Scientist: The target is a STAS/SEC14 domain-containing protein from Maribacter, with this sequence: MGWKSEYNNVENIMELTLEGVMDFKTLTEAIFIIVESAKNHNTVKYLADCRLVMTEFGRGQIFELINRFFPEWDIPIGSIVSIIEPKDIDAKTKAEFYVYAVKKLGWDADIFPNRKRALEWLNKH

The starting minibinder is: MSWQALVALMMSAFKEQHNIIMASGKSEGEKAREVERAHRRIMRFAEYIGPEAAAEFERKYRAFMGQ

Predicted complex (target, then binder):
């Protein structure tokens, strides 16, 4: 399976849905495209729906994504990311690591059990 | 996705960003710098994808920019 992105013009947020087995290459493609779209819609707010994703990448690759690729992609430090937690336990653990890692860099990010909670948090910013 | 589909998305994103930059109230020098920054950022990612993606993105970029 894969991913899709949408601009939610009511909330002014970028929505990313990840589904199926996700490897690191596909993840970098998805994030690069949605970040470029966010620039075009003048938003720094993202909702990532990860409920149906399973991951084929590790914490080292998450670290590389955040510390190498994000600077290369001119992603604003003040970006705000809300994640709907994966059902798969391994994927959830990696999403929690992602949240922890970007918060150490001063970003706003958190993970939630459902879309309602994820959106409510995102809208408070 | 295929690298061809990805390049199409990358070019679409660049075209939209280019239109936003050119419609801004910024100086011509600032517009030129922002267009070049967007080009370099997207090209760097195309190179990461592979040489075929980089070549195809550059071809589309040159055609769009009239070069």

Colleague: Every structure and outcome here is computed by prediction, and none is measured in an experiment.

Scientist: What happens if the binder takes Arg37 to Asn and Phe45 to Ile?

Colleague: Predicted affinity decreases sharply. Phe45 on the second helix lies against the target's Thr28, Glu29, Phe32 and Trp73, while Arg37 only grazes its Asp74. The smaller, branched Ile may fill that partly aromatic patch poorly, but the mutant has no reliable pose, and either change could be responsible.

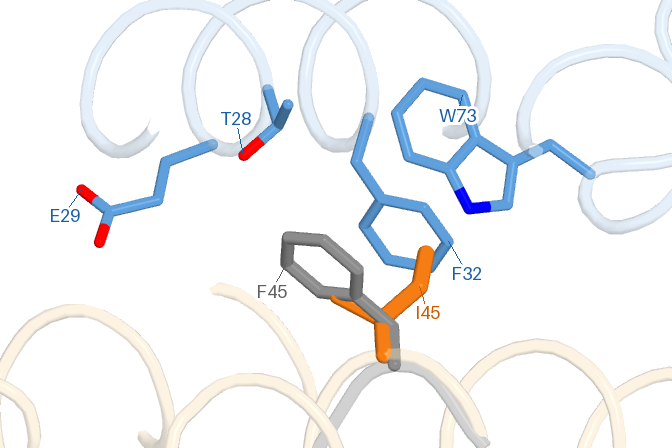
Phe45 to Ile overlaid on the earlier pose near target Thr28, Glu29, Phe32 and Trp73, with the old side chain gray, the new orange and the target blue. These views use one predicted model apiece and draw its polar contacts as dashes; the text follows the consensus of the predictions, so the two can differ.

Scientist: What about Met10 to Tyr with Glu16 to Arg, on the first helix?

Colleague: There is a large decrease in predicted affinity. Met10 originally brushes the target's Phe32 and Ile33, and Glu16 rests on its Asn40. A rigid Tyr ring might crowd the interface, but without a trustworthy pose that is a guess.

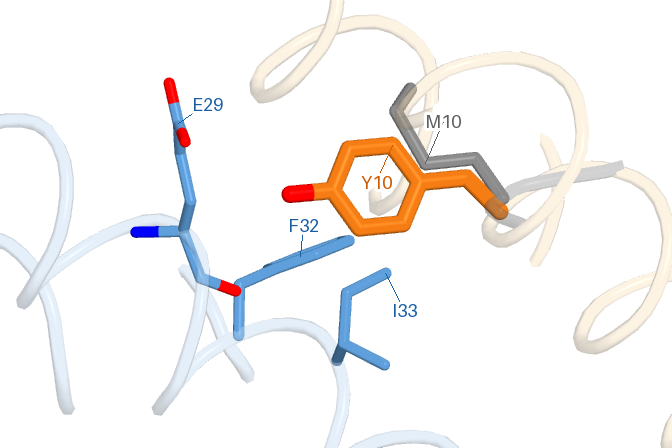
Met10 to Tyr overlaid on the earlier pose near target Glu29, Phe32 and Ile33.

Scientist: And Met10 to Ile with Phe45 to Leu?

Colleague: Predicted affinity again decreases steeply, and the binder cannot be placed with confidence. Both original residues touch the target's Phe32, so shorter, branched replacements may leave it poorly covered. The starting design remains the running best.

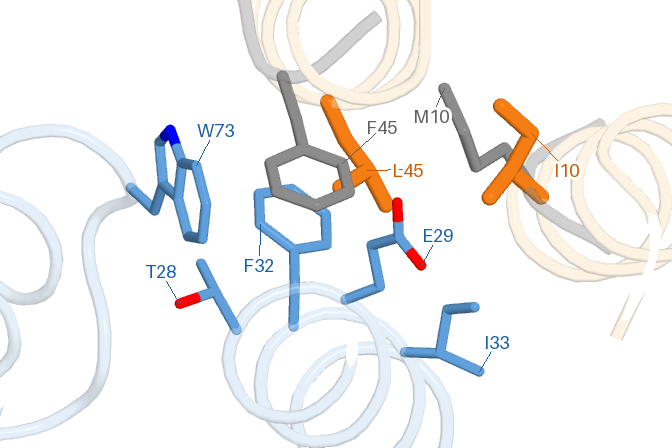
Phe45 to Leu and Met10 to Ile, with target Thr28, Glu29, Phe32, Ile33 and Trp73.

Scientist: How does Glu16 to Gln with Ser27 to Gly fare?

Colleague: Predicted affinity increases, making this the running best. Gln16 rests on the target's Asn40 as Glu did, and loop position 27 has no steady target contact either way. The binder even loses Arg44's hydrogen bond to the target's Glu72 backbone and Ile49's packing on Glu29, so the contacts don't explain the gain.

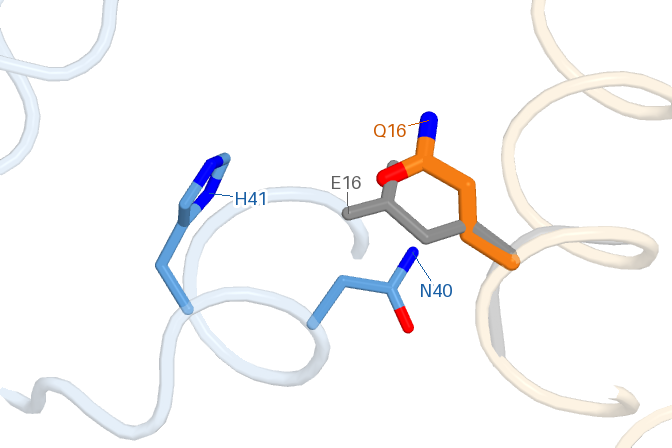
Glu16 to Gln, with target Asn40 and His41.

Scientist: From there, what do Arg41 to His and Ile42 to Met do?

Colleague: They decrease predicted affinity greatly. Arg41 forms salt bridges with the target's Glu36 and Asp74. The shorter, mostly neutral His hydrogen-bonds to Glu36 and lies against Phe32 and Trp73, but makes neither bridge. Met42 keeps Ile's contact with Phe32 and adds Glu36, so the lost charge pairing is the likelier cause.

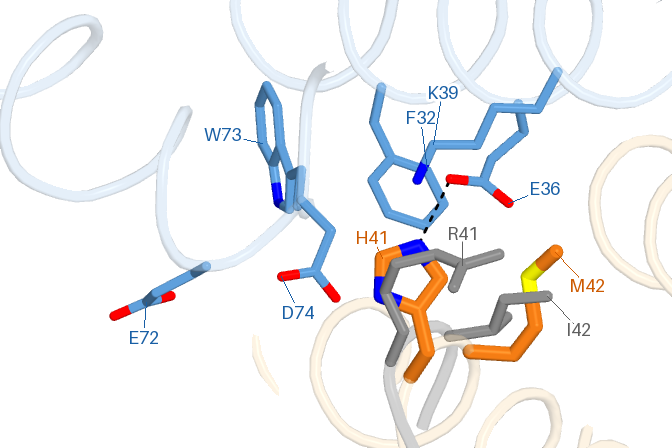
Arg41 to His and Ile42 to Met, with target Phe32, Glu36, Lys39, Glu72, Trp73 and Asp74.

Scientist: What about Ala13 to Leu alone?

Colleague: Predicted affinity increases, and Leu13 joins the running best. Ala13 offers only a backbone hydrogen bond to the target's Asn40. Leu keeps it and reaches Ile33, Glu36 and Ser37, probably burying surface that a methyl group leaves open.

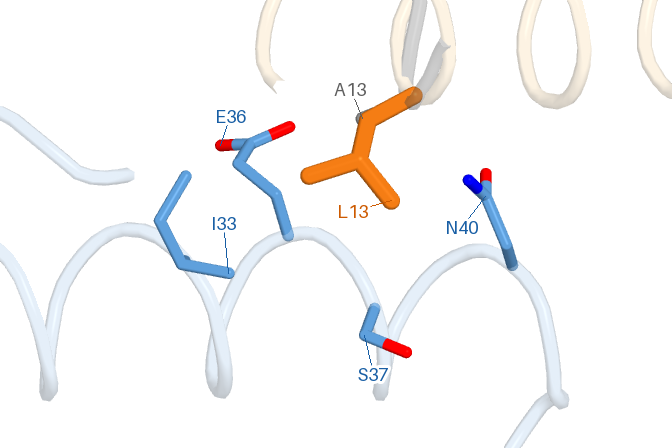
Ala13 to Leu, with target Ile33, Glu36, Ser37 and Asn40.

Scientist: And Ile42 to Phe with Phe45 to Met?

Colleague: The pair increases predicted affinity, and both are carried forward. Phe42 extends Ile's contact with the target's Phe32 to Glu36, while flexible Met45 keeps all four of Phe45's partners. On the binder's first helix, Gln16 and Gln17 gain side-chain hydrogen bonds to the target's Asn40, and Gln17 to Glu36, though a few other contacts go. The helices may seat better, but neither change can take sole credit.

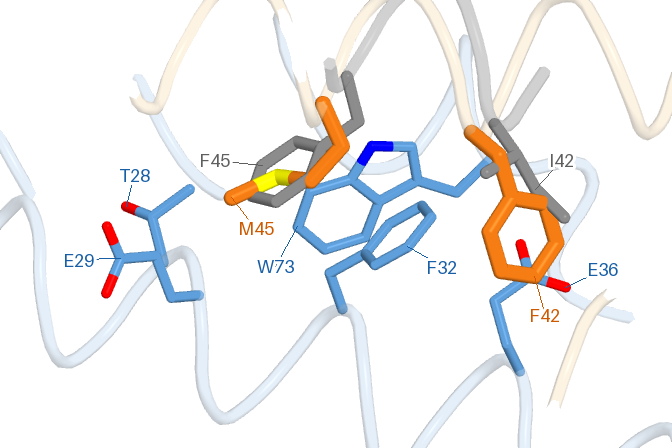
Phe45 to Met and Ile42 to Phe, with target Thr28, Glu29, Phe32, Glu36 and Trp73.

Scientist: Does Leu13 to Met with Arg44 to Met make a difference?

Colleague: Predicted affinity barely moves, so the running best stays. Met13 covers much the same surface as Leu. Met44 merely touches the target's Glu72, where Arg made a salt bridge, but the binder's Arg40 takes up that pairing and may compensate.

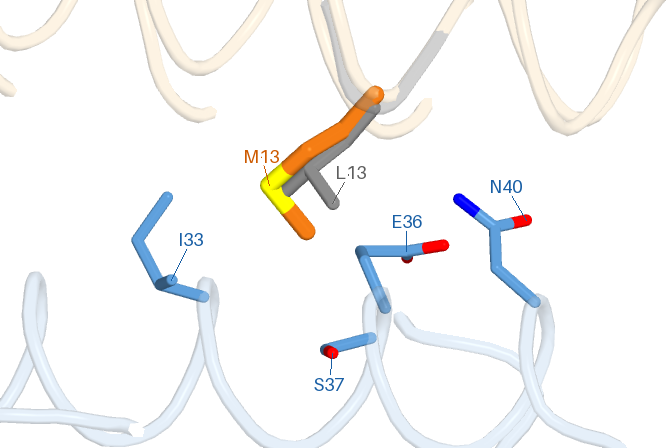
Leu13 to Met, with target Ile33, Glu36, Ser37 and Asn40.

Scientist: What comes of Leu13 to Phe with Arg41 to Lys?

Colleague: A decrease in predicted affinity. Lys41 keeps the salt bridge to the target's Glu36 but loses Asp74, perhaps because its amine spans less than Arg's guanidinium. Phe13 packs broadly, yet its backbone hydrogen bond to the target's Asn40 goes, as do the contacts of the binder's Gln17 and Ile20 with that residue. Either change could contribute.

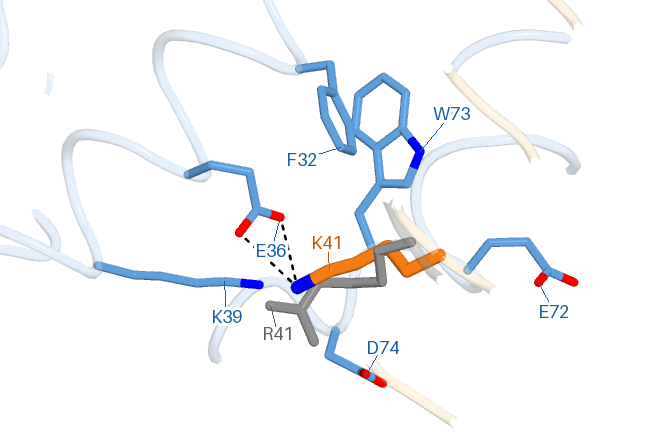
Arg41 to Lys, with target Phe32, Glu36, Lys39, Glu72, Trp73 and Asp74.

Scientist: And Gln16 to Asn with Gln17 to Thr?

Colleague: Predicted affinity holds about level. Both shorter polar side chains still hydrogen-bond to the target's Asn40. Position 17's bond to Glu36 and binder Leu13's backbone bond disappear, suggesting that this network has some slack.

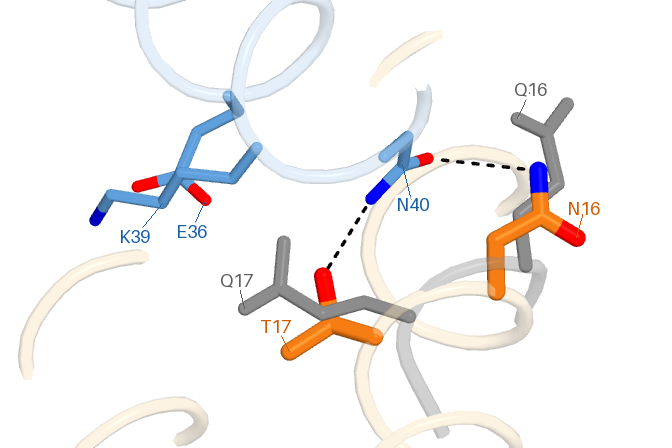
Gln17 to Thr and Gln16 to Asn, with target Glu36, Lys39 and Asn40.

Scientist: How about Ile49 to Val, on the second helix?

Colleague: It leaves predicted affinity essentially unchanged. Val keeps both the backbone hydrogen bond to the target's Lys25 and the packing on Glu29, so Ile's extra carbon seems dispensable.

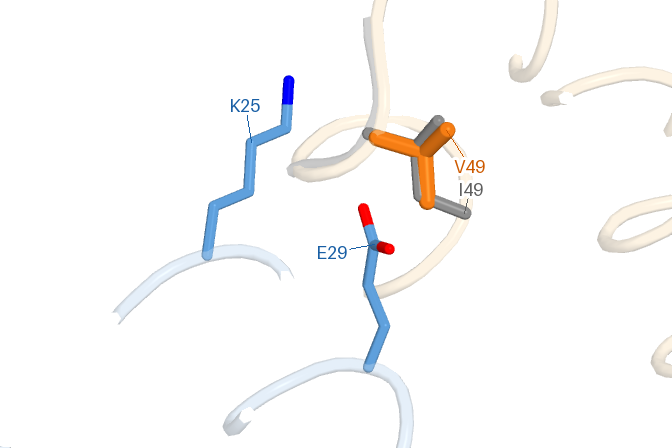
Ile49 to Val, with target Lys25 and Glu29.

Scientist: What do Leu6 to Val and Leu9 to Met do?

Colleague: Predicted affinity stays much the same. Leu6 touches the target's Trp3, Glu29 and Ile33, whereas Val reaches only Glu29. Met9 keeps Leu's contact with Ile33 and adds Trp3, possibly offsetting the loss.

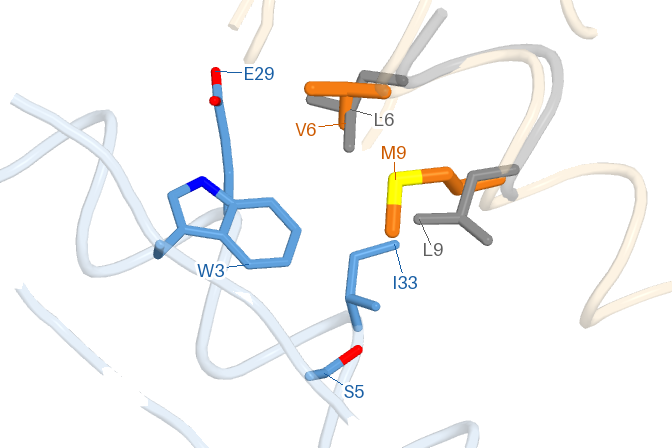
Leu6 to Val and Leu9 to Met, with target Trp3, Ser5, Glu29 and Ile33.

Scientist: And Gln16 to Asp with Ile20 to Leu?

Colleague: There is no clear shift in predicted affinity. Asp16 loses Gln's hydrogen bond and hardly reaches the target's Asn40, while Leu20 rests on it as Ile does. Neither that bond nor a neutral residue at 16 appears essential.

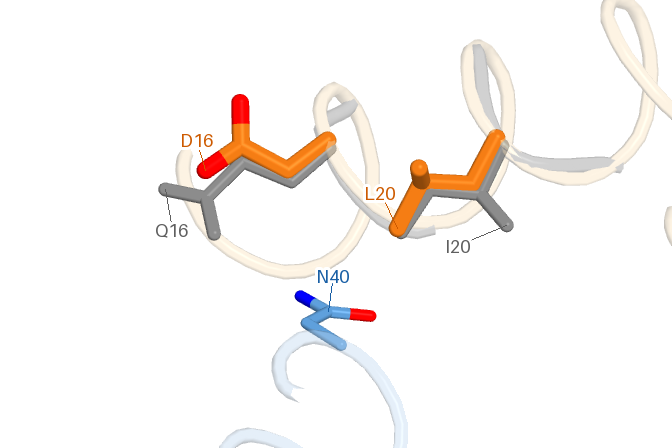
Ile20 to Leu and Gln16 to Asp, with target Asn40.

Scientist: What about Ile20 to Gln with Met45 to Trp?

Colleague: Predicted affinity decreases a great deal. Gln20 adds a hydrogen bond to the target's Asn40 backbone, and Trp45 adds Phe69 to Met's partners. However, the binder's Tyr48 leaves the target's Lys25 and Thr28, and Gln16 loses its hydrogen bond. The bulky indole may displace its neighbor, though Gln20 could share the blame.

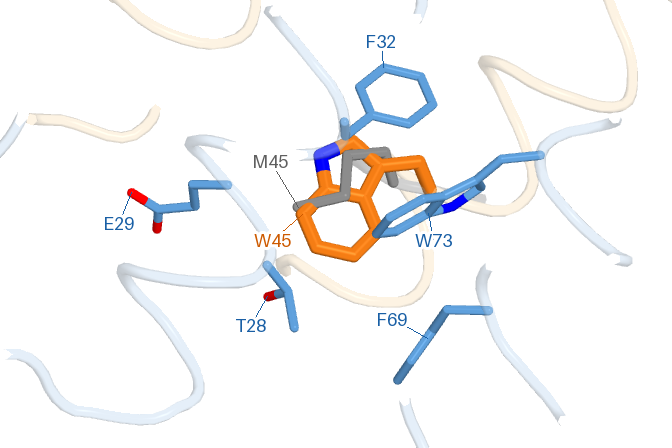
Met45 to Trp, with target Thr28, Glu29, Phe32, Phe69 and Trp73.

Scientist: How does Leu9 to Thr fare?

Colleague: Predicted affinity is about the same. Thr still touches the target's Ile33, presumably through its methyl group, so a large hydrophobic residue seems unnecessary here.

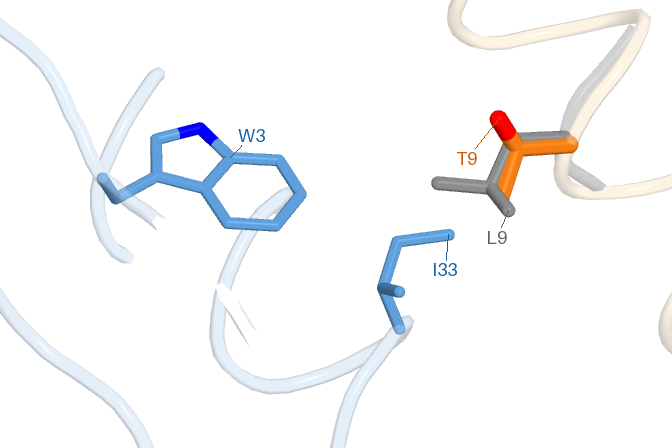
Leu9 to Thr, with target Trp3 and Ile33.

Scientist: And Phe42 to Glu with Tyr48 to Phe?

Colleague: This mutant decreases predicted affinity. Phe48 retains Tyr's contacts with the target's Lys25, Thr28 and Phe69. Glu42 still touches Phe32, but puts a negative charge beside Glu36, where the ring used to pack. Repulsion is the more plausible cause, although the changes aren't separated.

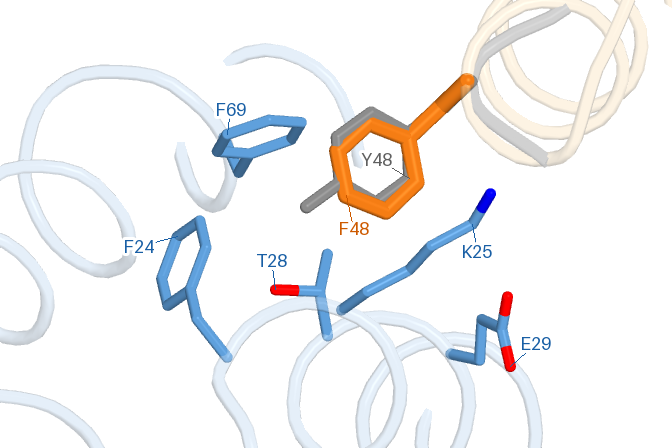
Tyr48 to Phe, with target Phe24, Lys25, Thr28, Glu29 and Phe69.

Scientist: Which design is best overall?

Colleague: The one combining Ala13 to Leu, Glu16 to Gln, Ser27 to Gly, Ile42 to Phe and Phe45 to Met. Its interface is confidently modelled, and its predicted affinity is far above the start's. The sequence is: MSWQALVALMMSLFKQQHNIIMASGKGEGEKAREVERAHRRFMRMAEYIGPEAAAEFERKYRAFMGQ

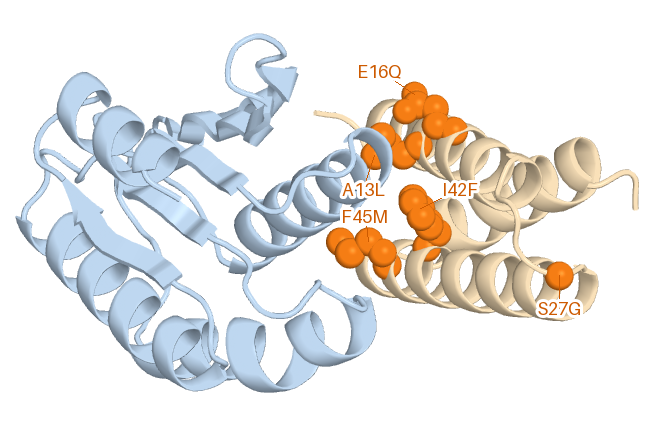
The final complex, with the target pale blue, the binder pale orange and the changed side chains as orange spheres.

Scientist: So what does this target want from a binder?

Colleague: The predictions favor hydrophobic cover along the target's helix from Lys25 to Asn40. Binder Leu13 against Ile33 and Ser37 has the clearest support, with Met apparently tolerated. Phe42 with Met45 suits the surface around the target's Phe32 and Trp73, flanked by the binder's Met10 and an aromatic ring at 48. Arg41 is favored for pairing with both Glu36 and Asp74 on the target.

Binder positions 16 and 17 accept several polar side chains near the target's Asn40, and 6, 9 and 49 tolerate smaller residues. The predictions argue against replacing Arg41 or Met10, an acid at 42, and Ile, Leu or Trp at 45, though each of those warnings comes from mutants with paired changes.